Researcher: The starting design is a nanobody against Bacillus subtilis beta-glucanase.

Nanobody: ELQLVESGGGLVQAGGSLTVSCAASGFTNSIFEVGWSRQAPGKERELVAMIDNFGRTVYADTVEGRFTISRDNAKNTLYLQMNSLKPEDTAMYYCVALAFDVVGGYPYPGIYWGQGTQVTVSG

Target: QTGGSFFDPFNGYNSGFWQKADGYSNGNMFNCTWRANNVSMTSLGEMRLALTSPAYNKFDCGENRSVQTYGYGLYEVRMKPAKNTGIVSSFFTYTGPTDGTPWDEIDIEFLGKDTTKVQFNYYTNGAGNHEKIVDLGFDAANAYHTYAFDWQPNSIKWYVDGQLKHTATNQIPTTPGKIMMNLWNGTGVDEWLGSYNGVNPLYAHYDWVRYTKK

Backbone model:
Amino acid sequence: QTGGSFFDPFNGYNSGFWQKADGYSNGNMFNCTWRANNVSMTSLGEMRLALTSPAYNKFDCGENRSVQTYGYGLYEVRMKPAKNTGIVSSFFTYTGPTDGTPWDEIDIEFLGKDTTKVQFNYYTNGAGNHEKIVDLGFDAANAYHTYAFDWQPNSIKWYVDGQLKHTATNQIPTTPGKIMMNLWNGTGVDEWLGSYNGVNPLYAHYDWVRYTKK
Amino acid sequence: ELQLVESGGGLVQAGGSLTVSCAASGFTNSIFEVGWSRQAPGKERELVAMIDNFGRTVYADTVEGRFTISRDNAKNTLYLQMNSLKPEDTAMYYCVALAFDVVGGYPYPGIYWGQGTQVTVSG
Repeated sequence: QTGGSFFDPFNGYNSGFWQKADGYSNGNMFNCTWRANNVSMTSLGEMRLALTSPAYNKFDCGENRSVQTYGYGLYEVRMKPAKNTGIVSSFFTYTGPTDGTPWDEIDIEFLGKDTTKVQFNYYTNGAGNHEKIVDLGFDAANAYHTYAFDWQPNSIKWYVDGQLKHTATNQIPTTPGKIMMNLWNGTGVDEWLGSYNGVNPLYAHYDWVRYTKK
Repeated sequence: ELQLVESGGGLVQAGGSLTVSCAASGFTNSIFEVGWSRQAPGKERELVAMIDNFGRTVYADTVEGRFTISRDNAKNTLYLQMNSLKPEDTAMYYCVALAFDVVGGYPYPGIYWGQGTQVTVSG
């Protein structure tokens, strides 16, 4: 059963809608451990994801995910990514074989090496190579902006501040996934992200999330 | 390049047990989900079991309670222990991995399949 339309202004953490990742790492290029303490609410009514270092060359990071899966519709986030080489701040949908489904994913990723750009992407049954990097015309880390994707059976359209920036029409995902947000540092992926230089703490801030069912 | 090689298939009597294994080589550190699918003659390929990097598992309803997936990351080897085998478990069993092929510091995602190992369960 997929979730219905919602708006979460992050005026408190709603554990009926969200789960914090805690006590594990994705491994691979993800060079940190997810910690519940790295997902928090600020006094300004924001969700904040943190990248921190508990010990030399060890890193903790934050991931928040929805309890329910969501299908076609408009996904909107108002956020400020973290700015630093070698990191990613994100808003995406994900489902995969450990969820009992094909790997389907729709991404908004901010590569912290250059927050004047955003990367859009998607995966359909594990097939990727749909990356699109868009110049924002501003530095996303300096102020809140609204980013969105409109996922329909035959297209995905991405928007920045209500302006259409990219349309995909090929091999569009069909499988409902969980809404996810994370902040993490990379290893072994310097051509993509740049080399992470150990700077911490780093923060990504999320003002609100909205989903409007098709 | 990432390669997956299955072994351990064979003929087994109904009610018996069998372990199949999958040896991974190449960019094995880039695998984030790995598991088993099977295809019986005249049927579509179906998921049997998957395991991710933090040990979360999923099983098809038809095998849950009878099959156990496990992973030895030090040996880059995936196992499927199959107990209480039934004739309807007869199929070609394929190792499958979801992985990033990192080339020049850039990750390229993919789904990688082995060539399969035959499991035949006779009554």

How does it sit?

Modeller: Numbering each chain sequentially, the binder's CDR3 lies across the target's Met29, Trp103, Val189 and Trp192. In CDR1, Glu33 hydrogen-bonds to target Tyr94 and Thr98, while CDR2 meets target Tyr24, Asn26 and Pro97 through Asp99. These structures, and the outcomes judged from them, are computed rather than measured.

Researcher: The first trial is Y106I, at a CDR3 tyrosine resting against target Trp192. How does it fare?

Modeller: It probably underperforms the start, which remains the incumbent. No reliable pose emerges, so it is only a guess that the shorter, branched side chain reaches the tryptophan poorly.

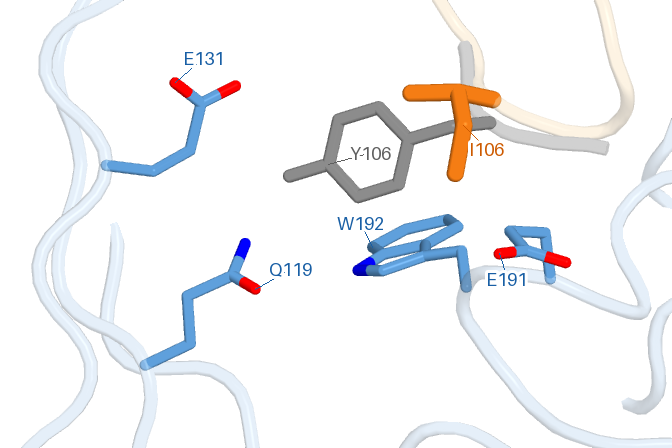
Y106I, with the old side chain gray, the new one orange, and target residues including Glu191 and Trp192 blue. Each close-up shows one of several predicted models, with close polar atoms joined by dashes; the text counts only contacts that most of the models share.

Researcher: What about V102S, Y108R and P109I together? The valine contacts target Val189, the tyrosine grazes Asn129, and the proline lies against Trp103 and Tyr123.

Modeller: The combination underperforms in silico, and its placement is uncertain. Lost nonpolar contact or a reshaped CDR3 could be responsible, but no single mutation can be blamed.

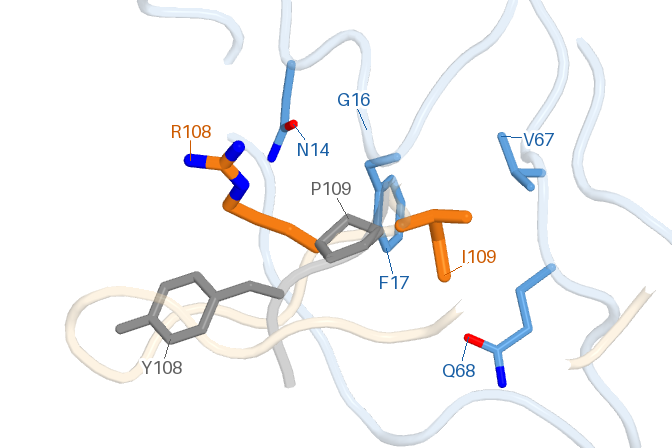
P109I and Y108R, with the old binder laid onto the new pose, near target Phe17, Val67 and Gln68.

Researcher: And Y106R with P109G, replacing the tyrosine on target Trp192 and the proline on Trp103 and Tyr123?

Modeller: This pair outperforms the start by a wide margin and becomes the incumbent. Arg106 keeps the contact with target Trp192 and adds Glu191, while Gly109 only skims Trp103, Tyr123 and Gly126. A positive side chain plausibly suits the acidic neighbour, and glycine may relax the loop, though this trial cannot separate the two.

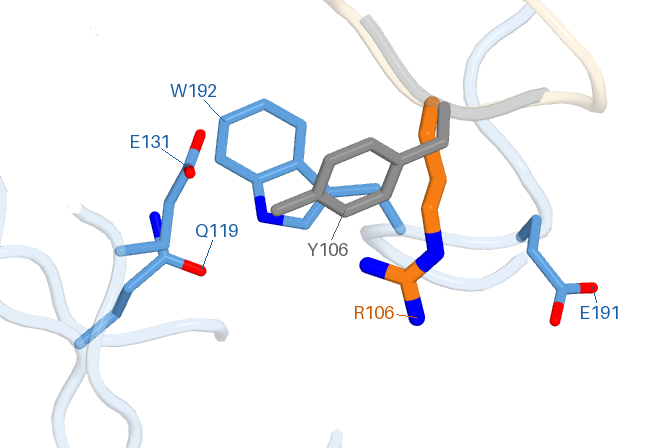
Y106R beside target Glu191 and Trp192.

Researcher: In CDR2, Arg56 touches target Thr98, bonds to its backbone and forms a salt bridge with Asp99, close to Arg65 and Lys178. What does R56Y do?

Modeller: It outperforms the incumbent and is carried forward. Tyr56 simply leans on target Thr98. Relief from the nearby positive charges may outweigh the lost salt bridge, at least in this sequence context.

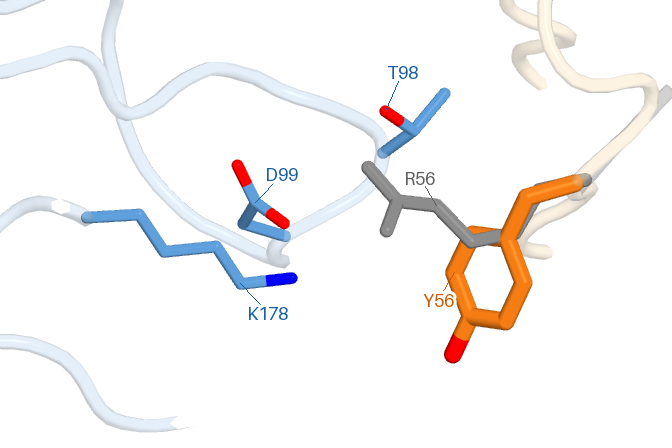
R56Y with target Thr98, Asp99 and Lys178.

Researcher: F100Y adds a hydroxyl to the CDR3 ring that contacts target Met29 and Trp103. What follows?

Modeller: The variant underperforms and is set aside. Tyr100 holds target Met29 but loses Trp103. Binder Asn53 also loses its bond to target Asn26, and binder Pro107 its contact with Val189. Accommodating the hydroxyl may shift this version of the binder.

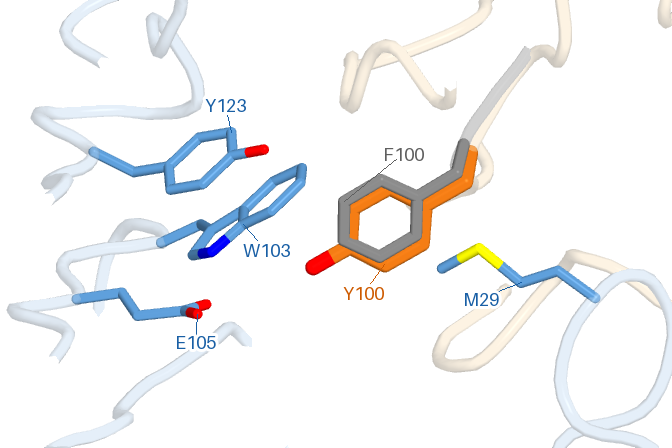
F100Y among target Met29, Trp103, Glu105 and Tyr123.

Researcher: Suppose F100Y comes with N29S and G109P. Binder Asn29, in CDR1, only brushes target Gly27 and Asn28, much as Gly109 brushes Trp103 and Tyr123.

Modeller: That also underperforms. Ser29 makes a backbone hydrogen bond to target Asn28, Tyr100 meets Met29 and Phe30, and Pro109 meets Tyr123. The tyrosine again misses target Trp103, and the bond to Asn26 is again absent, which may explain the result.

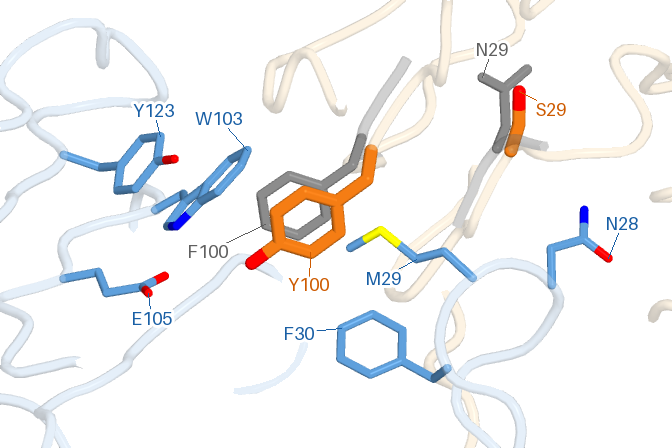
F100Y and N29S with target Asn28, Met29, Phe30 and Trp103.

Researcher: What about T28L, at a CDR1 threonine with no consistent target contact?

Modeller: It comes out level, so the incumbent stays. Leucine finds no lasting partner either, and the contacts gained and lost elsewhere appear to make little net difference.

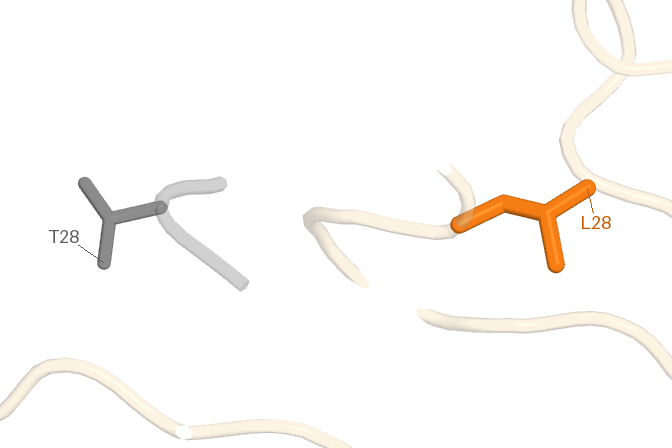
T28L, with the old binder laid onto the new pose and no target residue near enough to draw.

Researcher: And just N29S with F100Y, changing the light touch on target Gly27 and Asn28 and the ring against Met29 and Trp103?

Modeller: The pair roughly matches the incumbent and is not kept. Tyr100 now reaches target Met29, Phe30 and Trp103. Binder Ser29 bonds to target Asn28, and binder Ser30 to the backbone of target Gly27 and Met29. Since F100Y alone underperforms, N29S seems to compensate, perhaps by settling CDR1. The same pair with G109P also underperforms, which favors glycine in this setting.

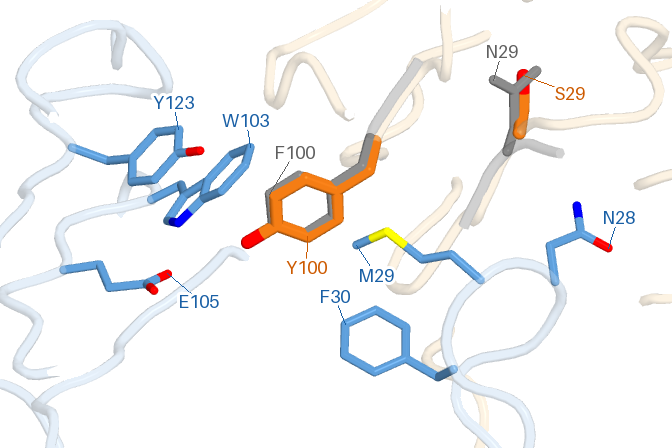
F100Y and N29S near target Asn28, Met29, Phe30 and Trp103.

Researcher: Next are T28R, N53Y and P107W. Binder Thr28 has no steady partner, Asn53 contacts and hydrogen-bonds to target Asn26, and Pro107 nestles among target Met29, Val189 and Trp192.

Modeller: This trial underperforms heavily, without a trustworthy pose. Large rings might overcrowd sites that fit asparagine and proline, but the individual effects are unresolved.

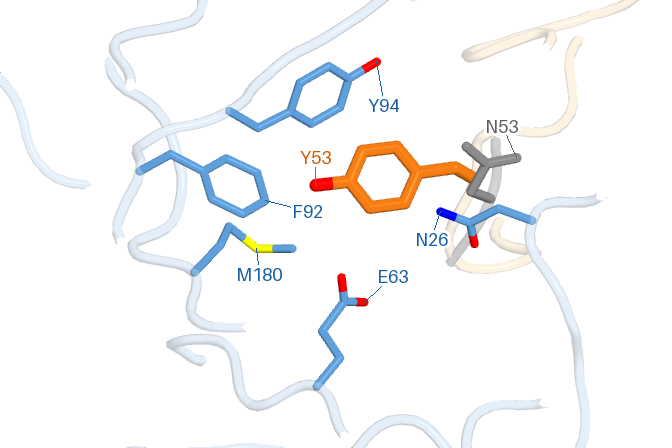
N53Y, with the old binder laid onto the new pose, near target Asn26, Phe92 and Tyr94.

Researcher: How about N29S, Y56R and G109P? Binder Tyr56 rests on target Thr98, while Asn29 and Gly109 make only their glancing contacts.

Modeller: The result is about even, and the incumbent stands. Arg56 regains the salt bridge to target Asp99, along with its positive neighbours. Ser29 bonds to target Asn28 and Pro109 contacts Tyr123, but the bond to Asn26 disappears. Added CDR1 contacts may offset losses elsewhere.

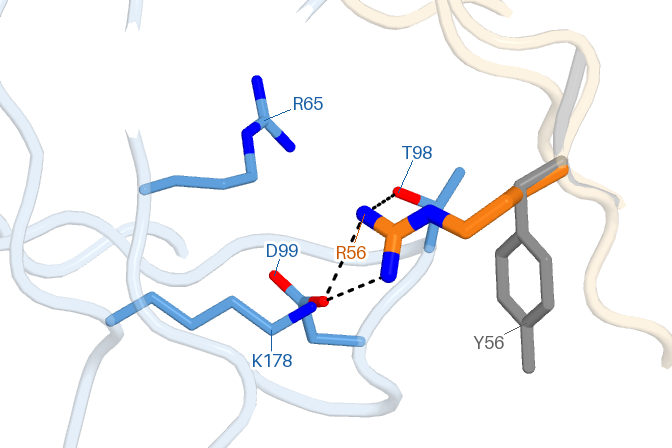
Y56R with target Arg65, Thr98, Asp99 and Lys178.

Researcher: Take N29S and Y56R with F100Y instead, so the third change falls on the ring touching target Met29 and Trp103.

Modeller: That slightly outperforms the incumbent in silico, and all three mutations are carried forward. Tyr100 contacts target Met29, Phe30 and Trp103, the binder's Ser29 and Ser30 bond to the target's Gly27 to Met29 loop, and Arg56 pairs with Asp99. Arginine seems mildly helpful here, although tyrosine does better in the earlier comparison, so the preference at position 56 probably depends on context.

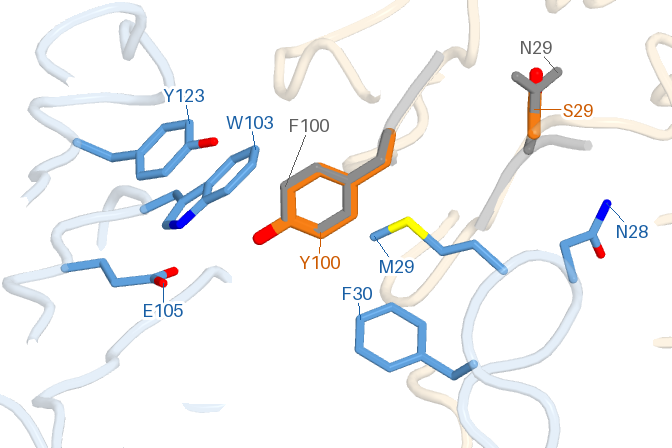
F100Y and N29S beside target Asn28, Met29, Phe30 and Trp103.

Researcher: F54G removes a CDR2 ring that lies against target Tyr24. What happens?

Modeller: It outperforms the incumbent and replaces it. Gly54 hardly reaches Tyr24, but neighbouring binder Asn53 gains contact with target Ser25 and a hydrogen bond to its backbone. Less bulk or more backbone freedom may let CDR2 settle against that target loop.

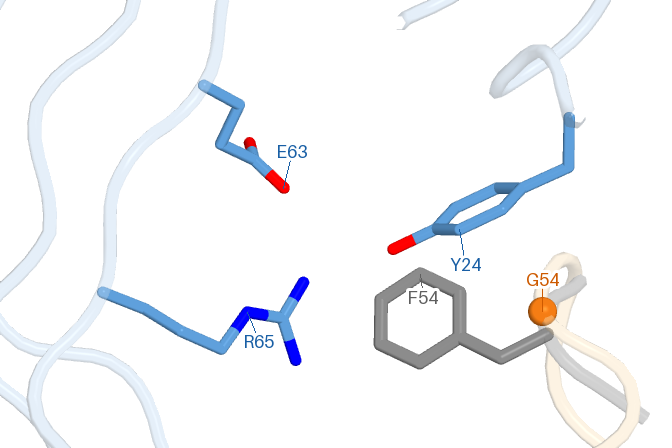
F54G with target Tyr24, Glu63 and Arg65.

Researcher: What does P107F do to the CDR3 contact with target Met29, Val189 and Trp192?

Modeller: The mutation underperforms, so proline stays. Phe107 retains target Met29 and Trp192 but not Val189, and binder Asn53 loses its hold on Ser25. Proline's compact, rigid ring probably fits this patch more closely.

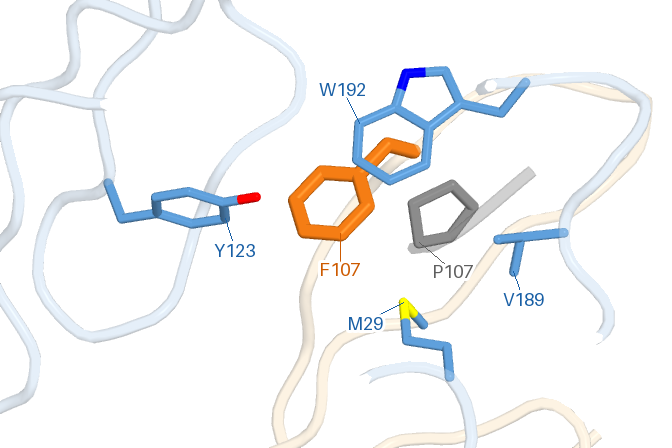
P107F among target Met29, Tyr123, Val189 and Trp192.

Researcher: And P107F alongside I51L and G105D? Binder Ile51 grazes target Thr98, and Gly105 bonds backbone to backbone with target Glu191 and Trp192.

Modeller: Together they roughly tie with the incumbent, which is retained. Leu51 remains peripheral, Asp105 touches target Glu191 without those backbone bonds, and Phe107 again misses Val189. One or both added mutations apparently offset P107F, but the contacts do not explain how.

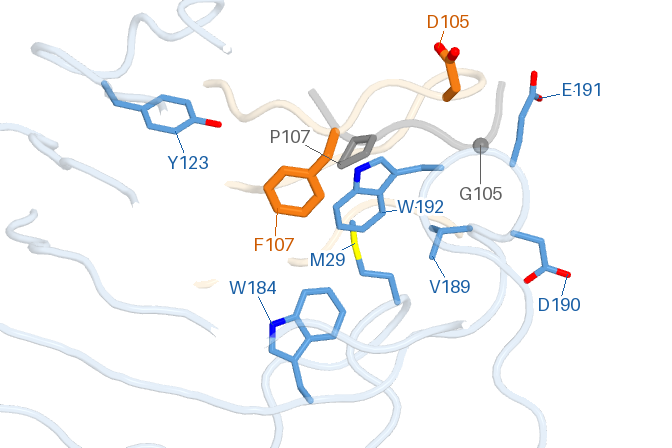
P107F and G105D with target Met29, Val189, Glu191 and Trp192.

Researcher: Consider T28Q with E33F in CDR1. Thr28 now brushes target Asn28. Glu33 hydrogen-bonds to target Tyr94 and Thr98, touches Gly96 and sits near Asp99.

Modeller: The pair underperforms by a large margin and cannot be placed with confidence. Because position 28 tolerates leucine, E33F is the likelier cause, though it is not isolated. A phenyl ring cannot replace the carboxylate's hydrogen bonds.

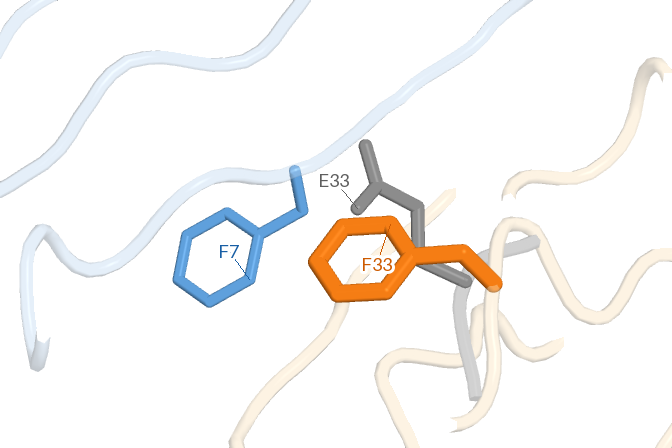
E33F, with the old binder laid onto the new pose, near target Phe7.

Researcher: What about R56S? The arginine bonds to the backbone of target Thr98 and pairs with Asp99, still near Arg65 and Lys178.

Modeller: Performance is essentially unchanged, and arginine stays. Ser56 makes only faint contact with target Thr98. Losing attraction and repulsion together may leave the balance much as it is.

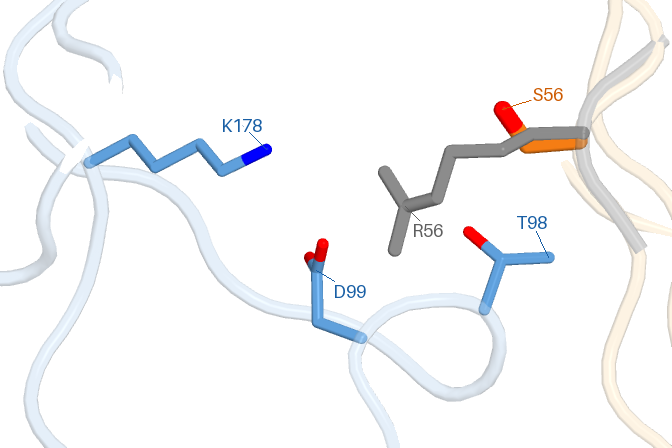
R56S with target Thr98, Asp99 and Lys178.

Researcher: Y100F takes the hydroxyl off the ring against target Met29, Phe30 and Trp103. How does that compare?

Modeller: It is on a par with the incumbent, which keeps its tyrosine. Phe100 touches the same target residues, suggesting that the ring matters more than the hydroxyl.

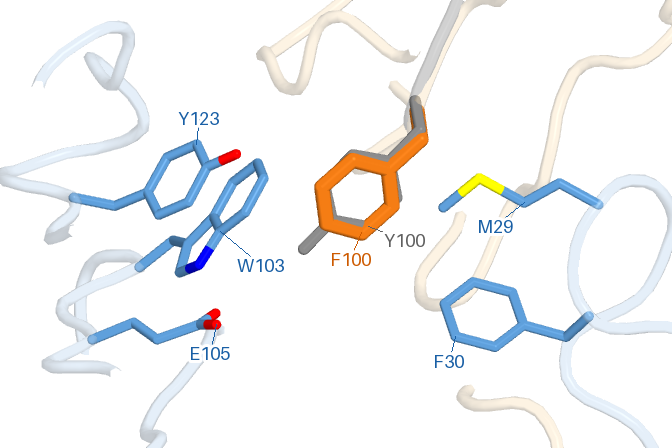
Y100F among target Met29, Phe30 and Trp103.

Researcher: And G110L, at a CDR3 glycine lightly touching target Trp103 and Gly126?

Modeller: It underperforms severely and is dropped. Leucine adds no firmer contact, while binder Asn53 loses its bonds to the backbone of target Ser25 and Asn26. The local contacts do not explain so large an effect, though the loop may need a shape that glycine adopts more easily.

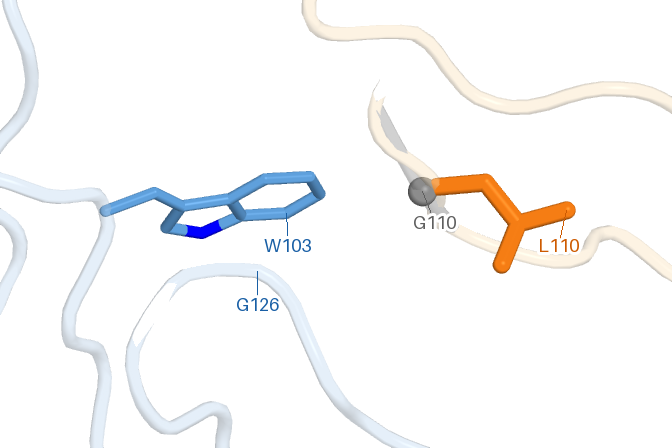
G110L beside target Trp103 and Gly126.

Researcher: Which design ranks best overall?

Modeller: The incumbent from the F54G trial, which carries N29S, F54G, F100Y, Y106R and P109G. It far outperforms the start in silico, with a confidently predicted interface.

Its sequence is: ELQLVESGGGLVQAGGSLTVSCAASGFTSSIFEVGWSRQAPGKERELVAMIDNGGRTVYADTVEGRFTISRDNAKNTLYLQMNSLKPEDTAMYYCVALAYDVVGGRPYGGIYWGQGTQVTVSG

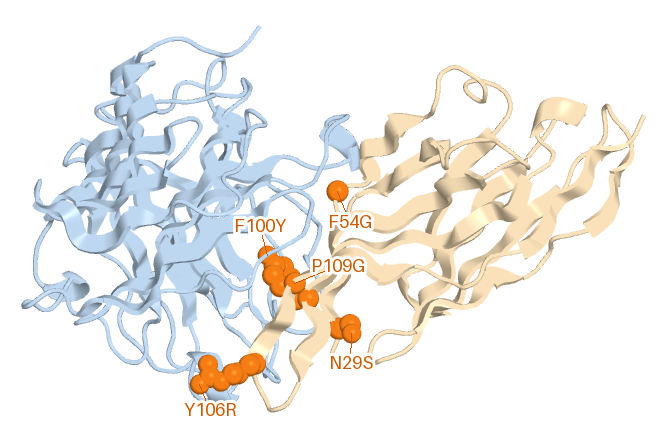
The whole final complex, with the target pale blue, the binder pale orange, and side chains that differ from the start as orange spheres.

Researcher: So what does this target want from a binder?

Modeller: The predictions favor a CDR3 that covers the target's nonpolar surface. That means an aromatic ring at binder position 100 against target Met29, Phe30 and Trp103, and a compact proline at 107 against Met29, Val189 and Trp192. Binder Phe32 and Leu98 also cover target Trp103, though neither is varied. Arginine at 106, beside target Glu191, is favored together with glycine at 109.

They also favor polar anchors, with binder Glu33 bonding to target Tyr94 and Thr98, serines at 29 and 30 along the target's Gly27 to Met29 loop, and Asn53 on target Ser25 and Asn26, apparently helped by glycine at 54. Binder position 56 accepts several side chains, and 28 tolerates leucine.

For predicted binding, the main thing to avoid is misplaced bulk, most clearly leucine at binder position 110. Large rings at 107 are risky, and those at 33 and 53 are suspect, although they appear only in combination with other mutations.